# Substitutions in a minibinder against a PhiE125 gp8 family phage protein

The target is a PhiE125 gp8 family phage protein from Acetobacteraceae, and the sequence used may represent a single domain. Its site consists mostly of loops, one of them rich in proline, together with a short helical stretch and several strand residues. The surface is largely hydrophobic.

Target sequence: MPTTLVLRVKTPPQRKAISLGFAKRHLRIDHDDDDDLLRTYIRAATSWVEKFTGRALITTEYTMAIGDQPIANAWPMTPSPLLVLPLAYSWPPMHPRPYRLLRAPFQTFGGIQVIDPEGATETLSPTDYWLDVASEPARFSMTGSFGLLRGRHLLVTFTAGYGDTHKQIPADIRLAIAMLTAYIYENRGDMTMEAMPDWAEAMLFNYRLVWFGA

Starting binder, 93 residues: SYEFMLFLVKQYGLEPALPEAERLYEKAKDYAEKIKKEKGLSDEKAELILQLSLIFIFYAYKYYYELTKDKEMAYRLTIGYIPIYIEWFVEKL

This is the structural model for those sequences.
């Protein structure tokens, strides 16, 4: 496929989104026998929430790799006196569109590296791109000759999250993580669960990122 | 060719950014001439390619101008599309 997009954690969060003690109180566990197991379930529940919402919870540094040419975008059907009723295949496929950062809320931008097919790298100056952090997700576009990838890759570094401590995470997200931890714990013999329960999706729905304006 | 550029400026409502539109036009014209020589294109085919490309180049400029509210930033975001659109029409025509 002409477009490759990979998100990787460069610097993991330094803290958990909820404490072991909070999870144990939610489950009414008064012993330590399952502590390591519960830590794993907190990590799993946190990961589910992050993937479902597109949000980092505790501050996390990411690297986003963008390879090849973008997938062709359909031109808008908005009327123009200059455009005769176009068919998508009869017009250039490259509609102007910013790249979106795959995790929110945005904190800091770590920059863009361009990697050519031979592996040589170039770090872009801030004047080589436009960054919009007022939108969520945050987005960027490149200026000049960098607008054309031509087999080059982008490596974009940024941080996202609500902050360095669990108290900065919205309380309903923290509750969802605790409830998902309990759900996993109560079903710990069934490791085939891949879908988030409907009740968790309902709790988290308003936190999901909007990836398209229309 | 210059008259067509002025027509597009009016059709897209880009009169406030005429200097930037002129810069885009000159860059597109220079690139189209480069490709004409490299590919051995007729004057008529090169002109058609330029005119079709300008429709999309100025659409992209209008998009970025509305998005950024910044004439110079929109220019800088748009100039990279010039070779993309011209090369595409060279291949298709």
């Amino acid at each position: 496929m002409p477009t490759t997009l990979v998100l990787r954690v460069k610097t993991p969060p330094q803290r958990k989104a909820i404490s072991l003690g909070f999870a144990k109180r939610h489950l009414r566990i008064d012993h330590d026998d399952d502590d390591d197991l519960l830590r794993t379930y907190i990590r799993a529940a946190t990961s589910w929430v992050e993937k479902f919402t597109g949000r980092a919870l505790i501050t996390t540094e990411y690297t986003m790799a963008i390879g090849d040419q973008p997938i062709a975008n359909a031109w808008p059907m908005t009327p123009s006196p200059l455009l005769v009723l176009p068919l998508a295949y009869s017009w250039p496929p490259m509609h102007p569109r910013p790249y979106r950062l795959l995790r929110a809320p945005f904190q800091t931008f770590g920059g863009i590296q361009v990697i050519d097919p031979e592996g040589a790298t170039e770090t872009l100056s801030p004047t080589d791109y436009w960054l919009d952090v007022a939108s969520e997700p945050a987005r960027f576009s490149m200026t000049g000759s960098f607008g054309l990838l031509r087999g080059r890759h982008l490596l974009v570094t940024f941080t996202a999250g609500y902050g360095d401590t669990h108290k900065q995470i919205p309380a309903d997200i923290r509750l969802a993580i605790a409830m998902l931890t309990a759900y996993i714990y109560e079903n710990r013999g069934d490791m085939t669960m891949e879908a988030m329960p409907d009740w968790a999706e309902a709790m988290l729905f308003n936190y999901r990122l909007v990836w398209f304006g229309a | 060719s210059y008259e067509f550029m002025l027509f597009l400026v009016k059709q897209y409502g880009l009169e406030p950014a005429l200097p930037e539109a002129e810069r885009l036009y000159e860059k597109a014209k220079d690139y189209a001439e480069k490709i004409k020589k490299e590919k051995g294109l007729s004057d008529e085919k090169a002109e058609l390619i330029l005119q079709l490309s300008l429709i999309f180049i100025f659409y992209a400029y209008k998009y970025y101008y509305e998005l950024t509210k910044d004439k110079e930033m929109a220019y800088r975001l748009t100039i990279g599309y010039i070779p993309i659109y011209i090369e595409w029409f060279v291949e298709k025509l």

All structures and binding effects described here are computed, and none is measured.

The starting binder engages the target mainly through helices 3 and 4, which cover target Trp75, the loop from Ser90 to Pro98, Trp130 and parts of the segment from Ser141 to Arg150. Binder helix 1 rests against target Leu82. Each variant is made from, and compared with, the best design so far, called the incumbent.

## 1. Tyr63Asn and Ile84Leu

The variant carrying Tyr63Asn in helix 3 and Ile84Leu in helix 4 comes out ahead in the prediction and becomes the incumbent. Whereas Tyr63 lies against target Pro96 and Pro98, Asn63 meets Trp75 and hydrogen-bonds to His95. Position 84 keeps target Leu148 and exchanges Met94 for Pro93.

Binder Tyr59 gains hydrogen bonds to target Thr78 and the Pro76 backbone, while binder Tyr85 loses its contacts with Trp75 and Met94. The new polar pairings may account for the gain, but neither substitution can be credited alone.

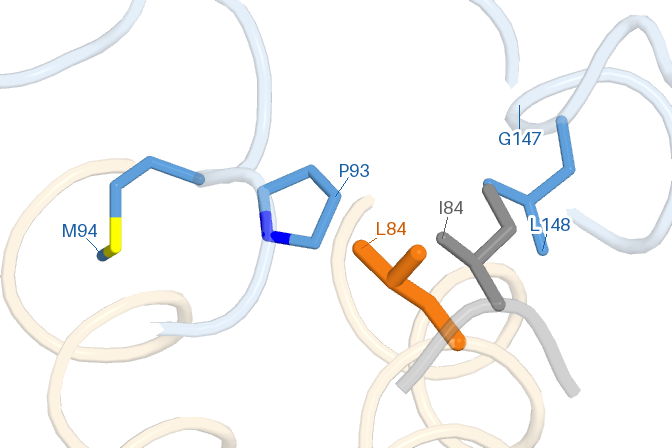
Ile84Leu is shown with the old side chain in gray, the new one in orange, and target Pro93, Met94 and Leu148 in blue. These views use one predicted model apiece and draw its polar contacts as dashes; the description keeps to bonds found in a majority of the models.

## 2. Asn63Tyr and Leu84Tyr

Asn63Tyr with Leu84Tyr leaves predicted affinity about unchanged, so the incumbent stays. Tyr63 trades target Trp75 and His95 for Arg97 and Pro98, and Tyr84 retains only Leu148. Binder Tyr59 and Tyr85 lose hydrogen bonds, possibly offset by new contacts from binder Tyr12 to target Pro81 and binder Ile79 to target Gly144.

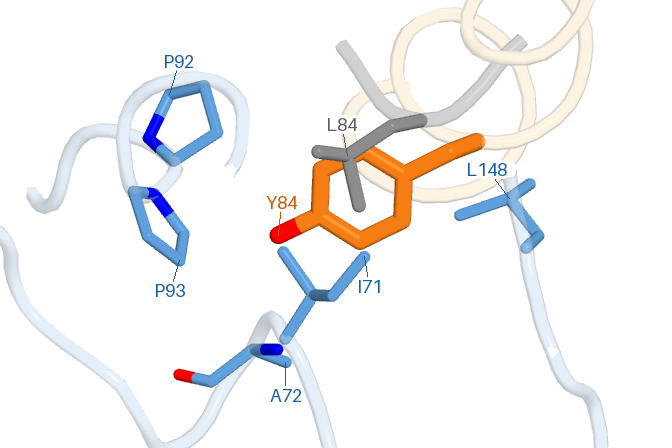
Leu84Tyr is shown with target Pro92, Pro93 and Leu148.

## 3. Leu77Trp and Lys92Leu

Combining Leu77Trp and Lys92Leu in helix 4 is expected to reduce affinity greatly, and both are discarded. In the incumbent, Leu77 nestles among target Trp130, Ser141 and Thr143, while Lys92 only grazes Ser90. The variant cannot be placed reliably on the target. An indole may be too bulky for position 77, although the pairing leaves the cause open.

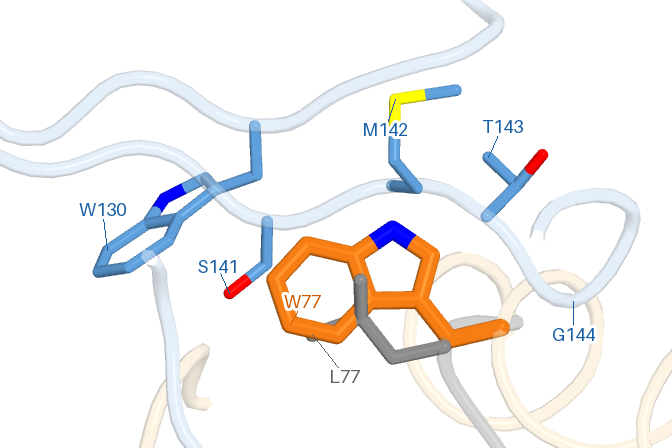
Leu77Trp is shown with target Trp130 and Ser141 through Gly144.

## 4. Glu87Leu

Glu87Leu, in helix 4, comes out behind in the prediction and is not kept. Glu87 forms a salt bridge with target Arg150, whereas leucine finds no lasting partner. Losing this charge pair probably outweighs a new contact between binder Tyr12 and target Leu83.

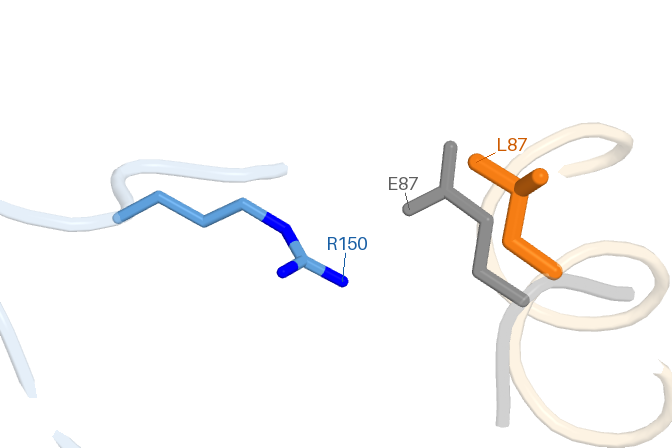
Glu87Leu is shown with target Arg150.

## 5. Tyr12Phe

With Tyr12Phe in helix 1, the prediction is roughly level, and the incumbent stands. Neither ring contacts the target consistently, which suggests that the hydroxyl contributes little in this background.

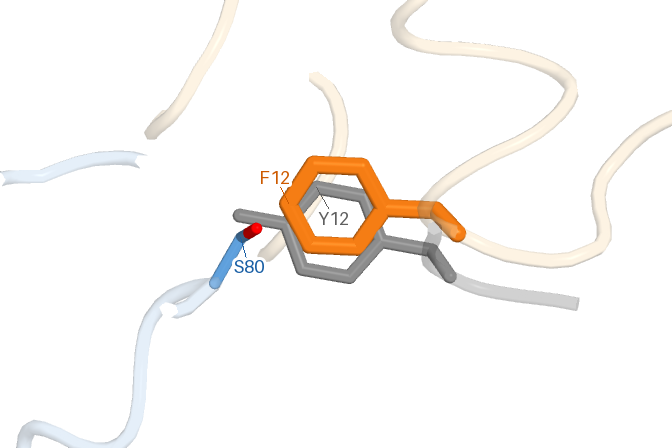
Tyr12Phe is shown with target Ser80.

## 6. Leu67Ser and Phe89Arg

Leu67Ser in helix 3 and Phe89Arg in helix 4 are together expected to reduce affinity, so neither is retained. Leu67 lies against target Pro98 and Trp130, while serine only brushes Trp130, Arg139 and Ala214. Arg89 replaces a ring contact with target Pro92 by a hydrogen bond to the Ser90 backbone. Binder Tyr59 also loses target Thr78 and Met94. Both substitutions remove hydrophobic cover, and either could be responsible.

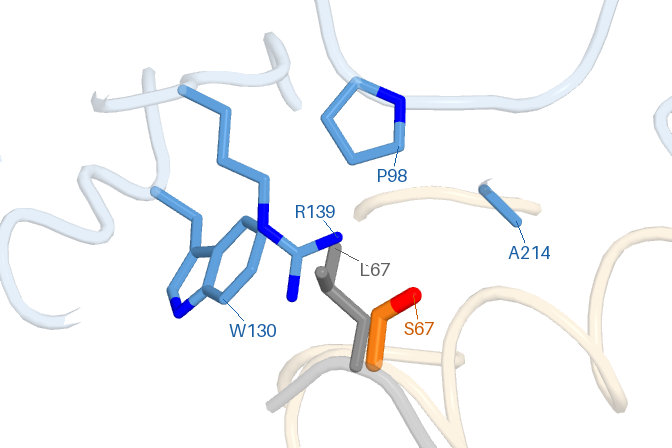
Leu67Ser is shown with target Pro98, Trp130, Arg139 and Ala214.

## 7. Ala60Thr

The prediction puts Ala60Thr, in helix 3, behind the incumbent, and alanine stays. Threonine keeps alanine's contact with target His95 and adds a hydrogen bond to it. However, the bonds from binder Tyr85 to His95 and from binder Tyr59 to target Thr78 disappear. The branched side chain seems to gain its own bond at its neighbors' expense.

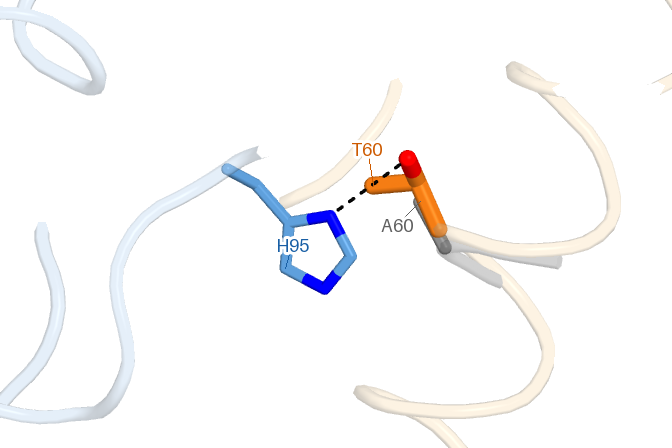
Ala60Thr is shown with target His95.

## 8. Arg76Gln and Leu93Ile

Arg76Gln in helix 4, paired with Leu93Ile at the binder's C terminus, comes out behind in the prediction and is dropped. Gln76 preserves the contact with target Thr143 and the main-chain hydrogen bond with Gly144, but lacks arginine's bond to the Thr127 backbone. Binder residue 93 has no stable contact in either form, and binder Leu84 loses target Pro93. These changes do not establish which loss, if either, matters.

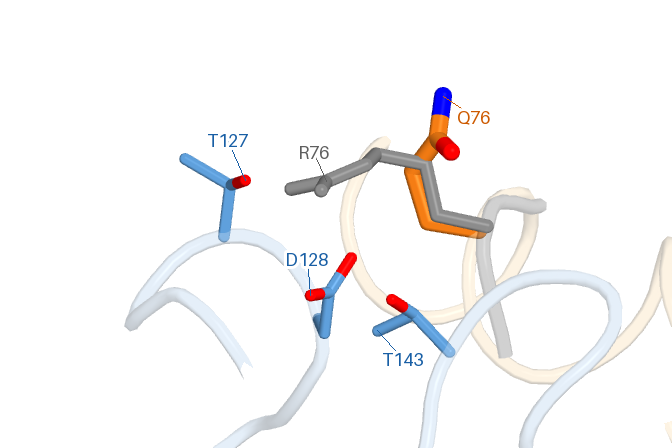
Arg76Gln is shown with target Thr127, Asp128 and Thr143.

## 9. Leu52Tyr and Met73Glu

Leu52Tyr in helix 3 with Met73Glu in helix 4 is expected to reduce affinity sharply, and the incumbent is unchanged. Leu52 lies just within reach of target Leu85, and Met73 rests on target Trp130. No dependable binding arrangement emerges for the variant. A carboxylate beside the indole or crowding by the new tyrosine could each explain this.

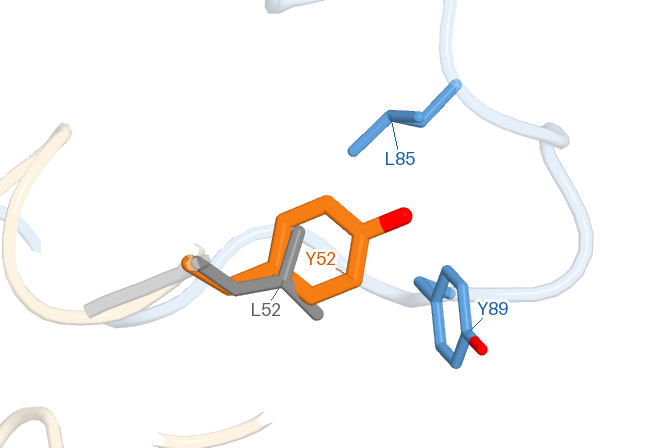
Leu52Tyr is overlaid on the incumbent's pose, with target Leu85 and Tyr89.

## 10. Leu67Val

Leu67Val is expected to enhance affinity and is carried forward. Valine keeps target Trp130, releases Pro98 and picks up Trp75 and Ala214. As the only substitution, it accounts for the gain, probably because a compact hydrophobic side chain fits well against the two tryptophans.

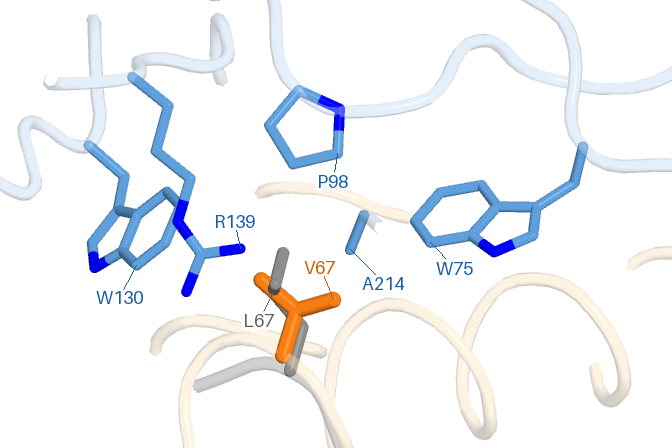
Leu67Val is shown with target Trp75, Pro98, Trp130 and Ala214.

## 11. Tyr81Leu

Tyr81Leu, in helix 4, falls behind in the prediction and is set aside. Tyr81 touches target His95, Pro96, Gly147 and Leu148 and hydrogen-bonds to the Gly147 backbone. Leucine keeps only the packing against Gly147 and Leu148. Binder Tyr85 also loses a bond to His95 and gains one to the target Pro93 backbone. Looser engagement of His95 is a plausible cause.

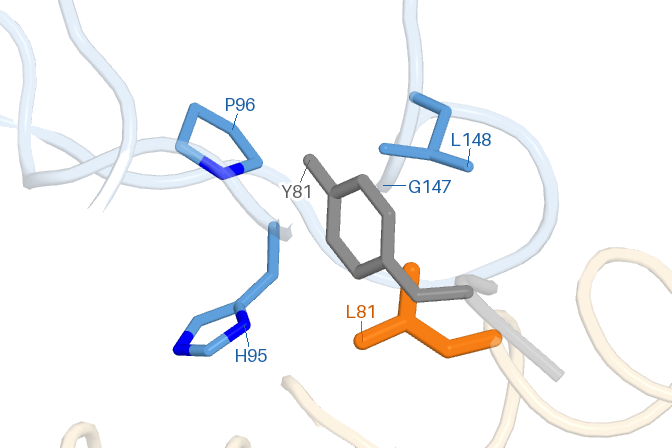
Tyr81Leu is shown with target His95, Pro96, Gly147 and Leu148.

## 12. Tyr81Thr and Tyr85Arg

Together, Tyr81Thr and Tyr85Arg come out far behind in the prediction and are rejected. The tyrosines occupy successive turns of helix 4 and both engage target His95, with Tyr85 also covering Pro92. The variant's position on the target is uncertain. Polar and charged replacements presumably suit this proline-rich surface poorly, but their effects cannot be separated.

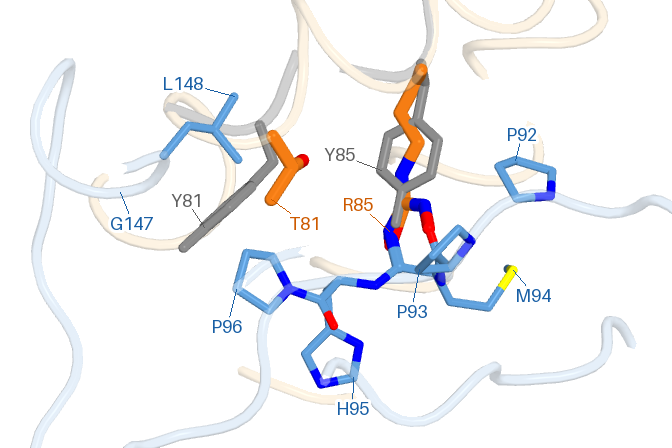
Tyr85Arg and Tyr81Thr are shown with target Pro92 through Pro96, Gly147 and Leu148.

## 13. Gly80Ile

For Gly80Ile, in helix 4, a large reduction in affinity is expected, so glycine remains. Gly80 makes glancing contact with target Gly144 and Leu148, and the isoleucine variant yields no trustworthy complex. The helix probably passes too close to this target loop to accommodate a bulky side chain.

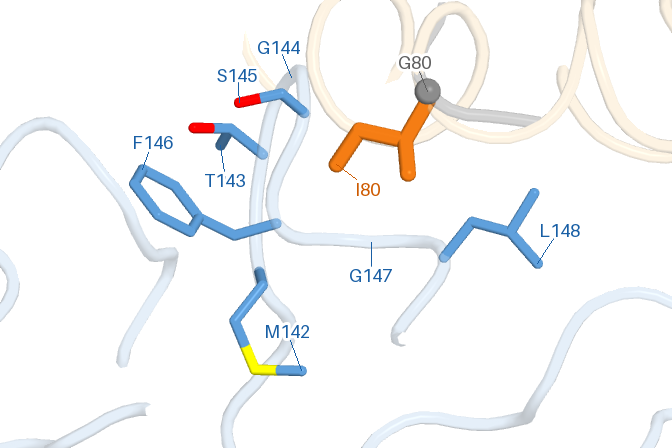
Gly80Ile is overlaid on the incumbent's pose, with target Met142 through Leu148.

## 14. Arg76Lys and Tyr81Val

Arg76Lys with Tyr81Val comes out ahead in the prediction, and both enter the incumbent. Lys76 keeps target Thr143 and Gly144 but loses the bond to Thr127. Val81 gives up target Pro96 and Gly147 while holding His95 and Leu148. Binder Leu84 now also reaches His95, and binder Leu77 leaves target Trp130.

Unlike leucine in variant 11, valine preserves the His95 contact, which may help, although neither substitution is tested alone. The hydrogen bonds to target Thr127 and Gly147 appear dispensable in this combination.

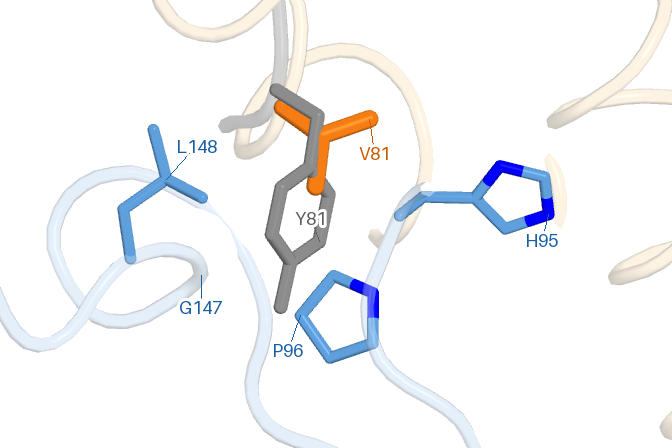
Tyr81Val is shown with target His95, Pro96, Gly147 and Leu148.

## 15. Tyr59Asp and Leu84Tyr

Tyr59Asp in helix 3, combined with Leu84Tyr, is expected to reduce affinity substantially and is not adopted. Asp59 still hydrogen-bonds to target Thr78 but loses the ring's contacts with Met94 and His95. Tyr84 keeps target Leu148 and shifts from His95 to Pro93, and binder Val81 also loses His95. Since Tyr84 is tolerated in variant 2, Asp59 is the likelier cause, though the backgrounds differ.

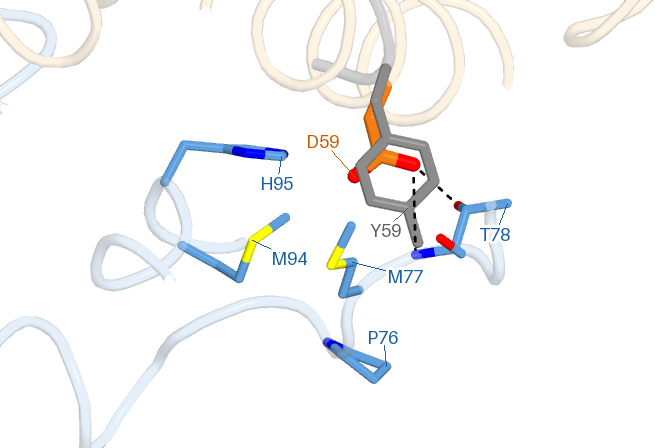
Tyr59Asp is shown with target Thr78, Met94 and His95.

## 16. Ala60Leu and Glu87Lys

The variant with Ala60Leu and Glu87Lys lands far behind in the prediction, leaving the incumbent in place. Leu60 reaches target Trp75 as well as His95. Binder Tyr59 and Asn63 lose their interactions with His95, although binder Tyr64 gains a bond to it. Lys87 abolishes the salt bridge and carries the same charge as target Arg150. Crowding and charge mismatch may both contribute.

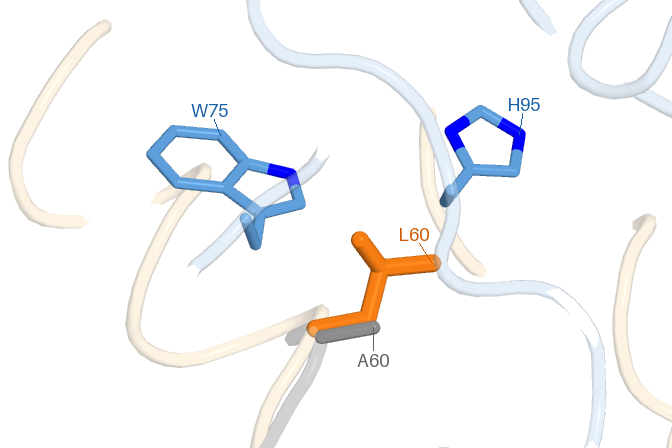
Ala60Leu is shown with target Trp75 and His95.

## 17. Thr68Met and Glu87Trp

Thr68Met in helix 3 plus Glu87Trp is expected to reduce affinity severely, and neither is kept. Thr68 sits against target Trp130 and Glu87 pairs with target Arg150, but the variant has no well-defined binding mode. Tryptophan cannot form the salt bridge, and added bulk at either position may compound that loss.

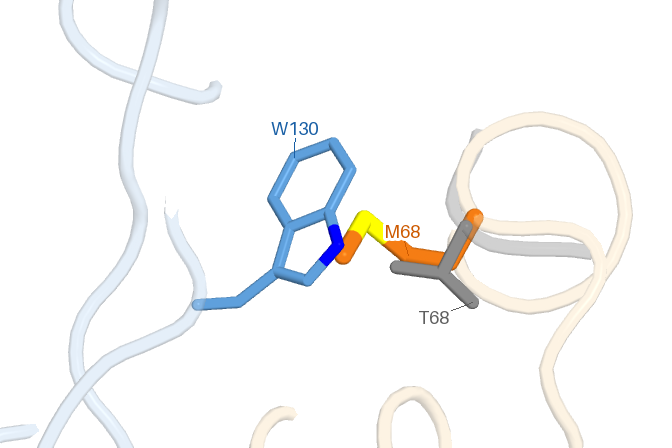
Thr68Met is overlaid on the incumbent's pose, with target Trp130.

## 18. Leu77Asp

Leu77Asp comes out far behind in the prediction and is discarded. Leu77 covers target Ser141, Met142 and Thr143, whereas the aspartate variant cannot be positioned with any certainty. Burying a carboxylate here probably costs hydration while also sacrificing nonpolar contact.

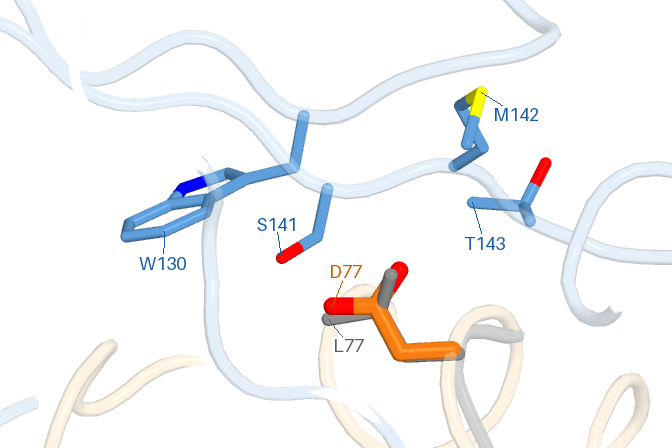
Leu77Asp is overlaid on the incumbent's pose, with target Trp130, Ser141, Met142 and Thr143.

## Final design

The best design overall is variant 14, which carries Tyr63Asn, Leu67Val, Arg76Lys, Tyr81Val and Ile84Leu. It comes out far ahead of the starting binder in the prediction, and its interface is modelled with confidence.

Final sequence: SYEFMLFLVKQYGLEPALPEAERLYEKAKDYAEKIKKEKGLSDEKAELILQLSLIFIFYAYKNYYEVTKDKEMAYKLTIGVIPLYIEWFVEKL

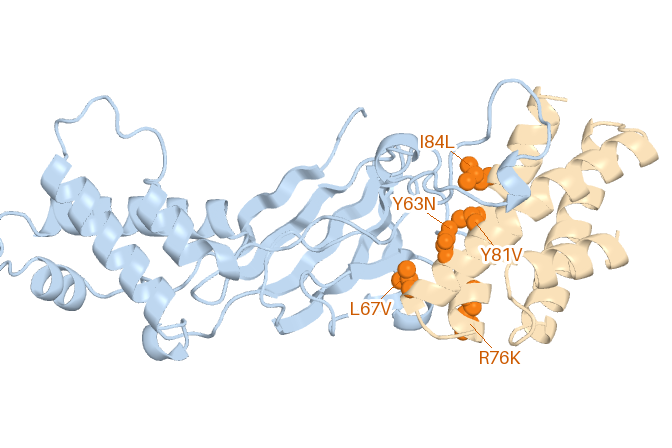
The final complex is shown with the target in pale blue, the binder in pale orange and side chains that differ from the start as orange spheres.

## What the target wants from a binder

The predictions favor a mostly hydrophobic face on helices 3 and 4 that surrounds target His95. Binder Tyr59, Ala60, Tyr64, Val81 and Leu84 lie against this histidine, while Asn63 and Tyr85 hydrogen-bond to it. The favored pattern has tyrosines at 59 and 85, a small residue at 60 and aliphatic side chains at 81 and 84, though much of this evidence comes from paired substitutions. Aromatic binder residues Phe56, Trp88 and Phe89 cover the loop around target Pro92, and helix 1 covers target Leu82.

Near target Trp130, the predictions prefer valine at binder position 67, alongside Thr68 and Met73. Along the target segment from Ser141 to Arg150, they favor a medium hydrophobic residue at binder position 77, glycine at 80 and glutamate at 87 for the salt bridge. Position 76 supplies a main-chain hydrogen bond and accepts lysine as well as arginine.

The predictions most clearly disfavor added bulk at binder positions 60 and 80, a negative charge at 77 and removal of the acid at 87. Paired substitutions also caution against tryptophan at 77 and charged residues at 59, 73, 85 or 89. A new hydrogen bond appears to offer little when it disrupts the contacts around it.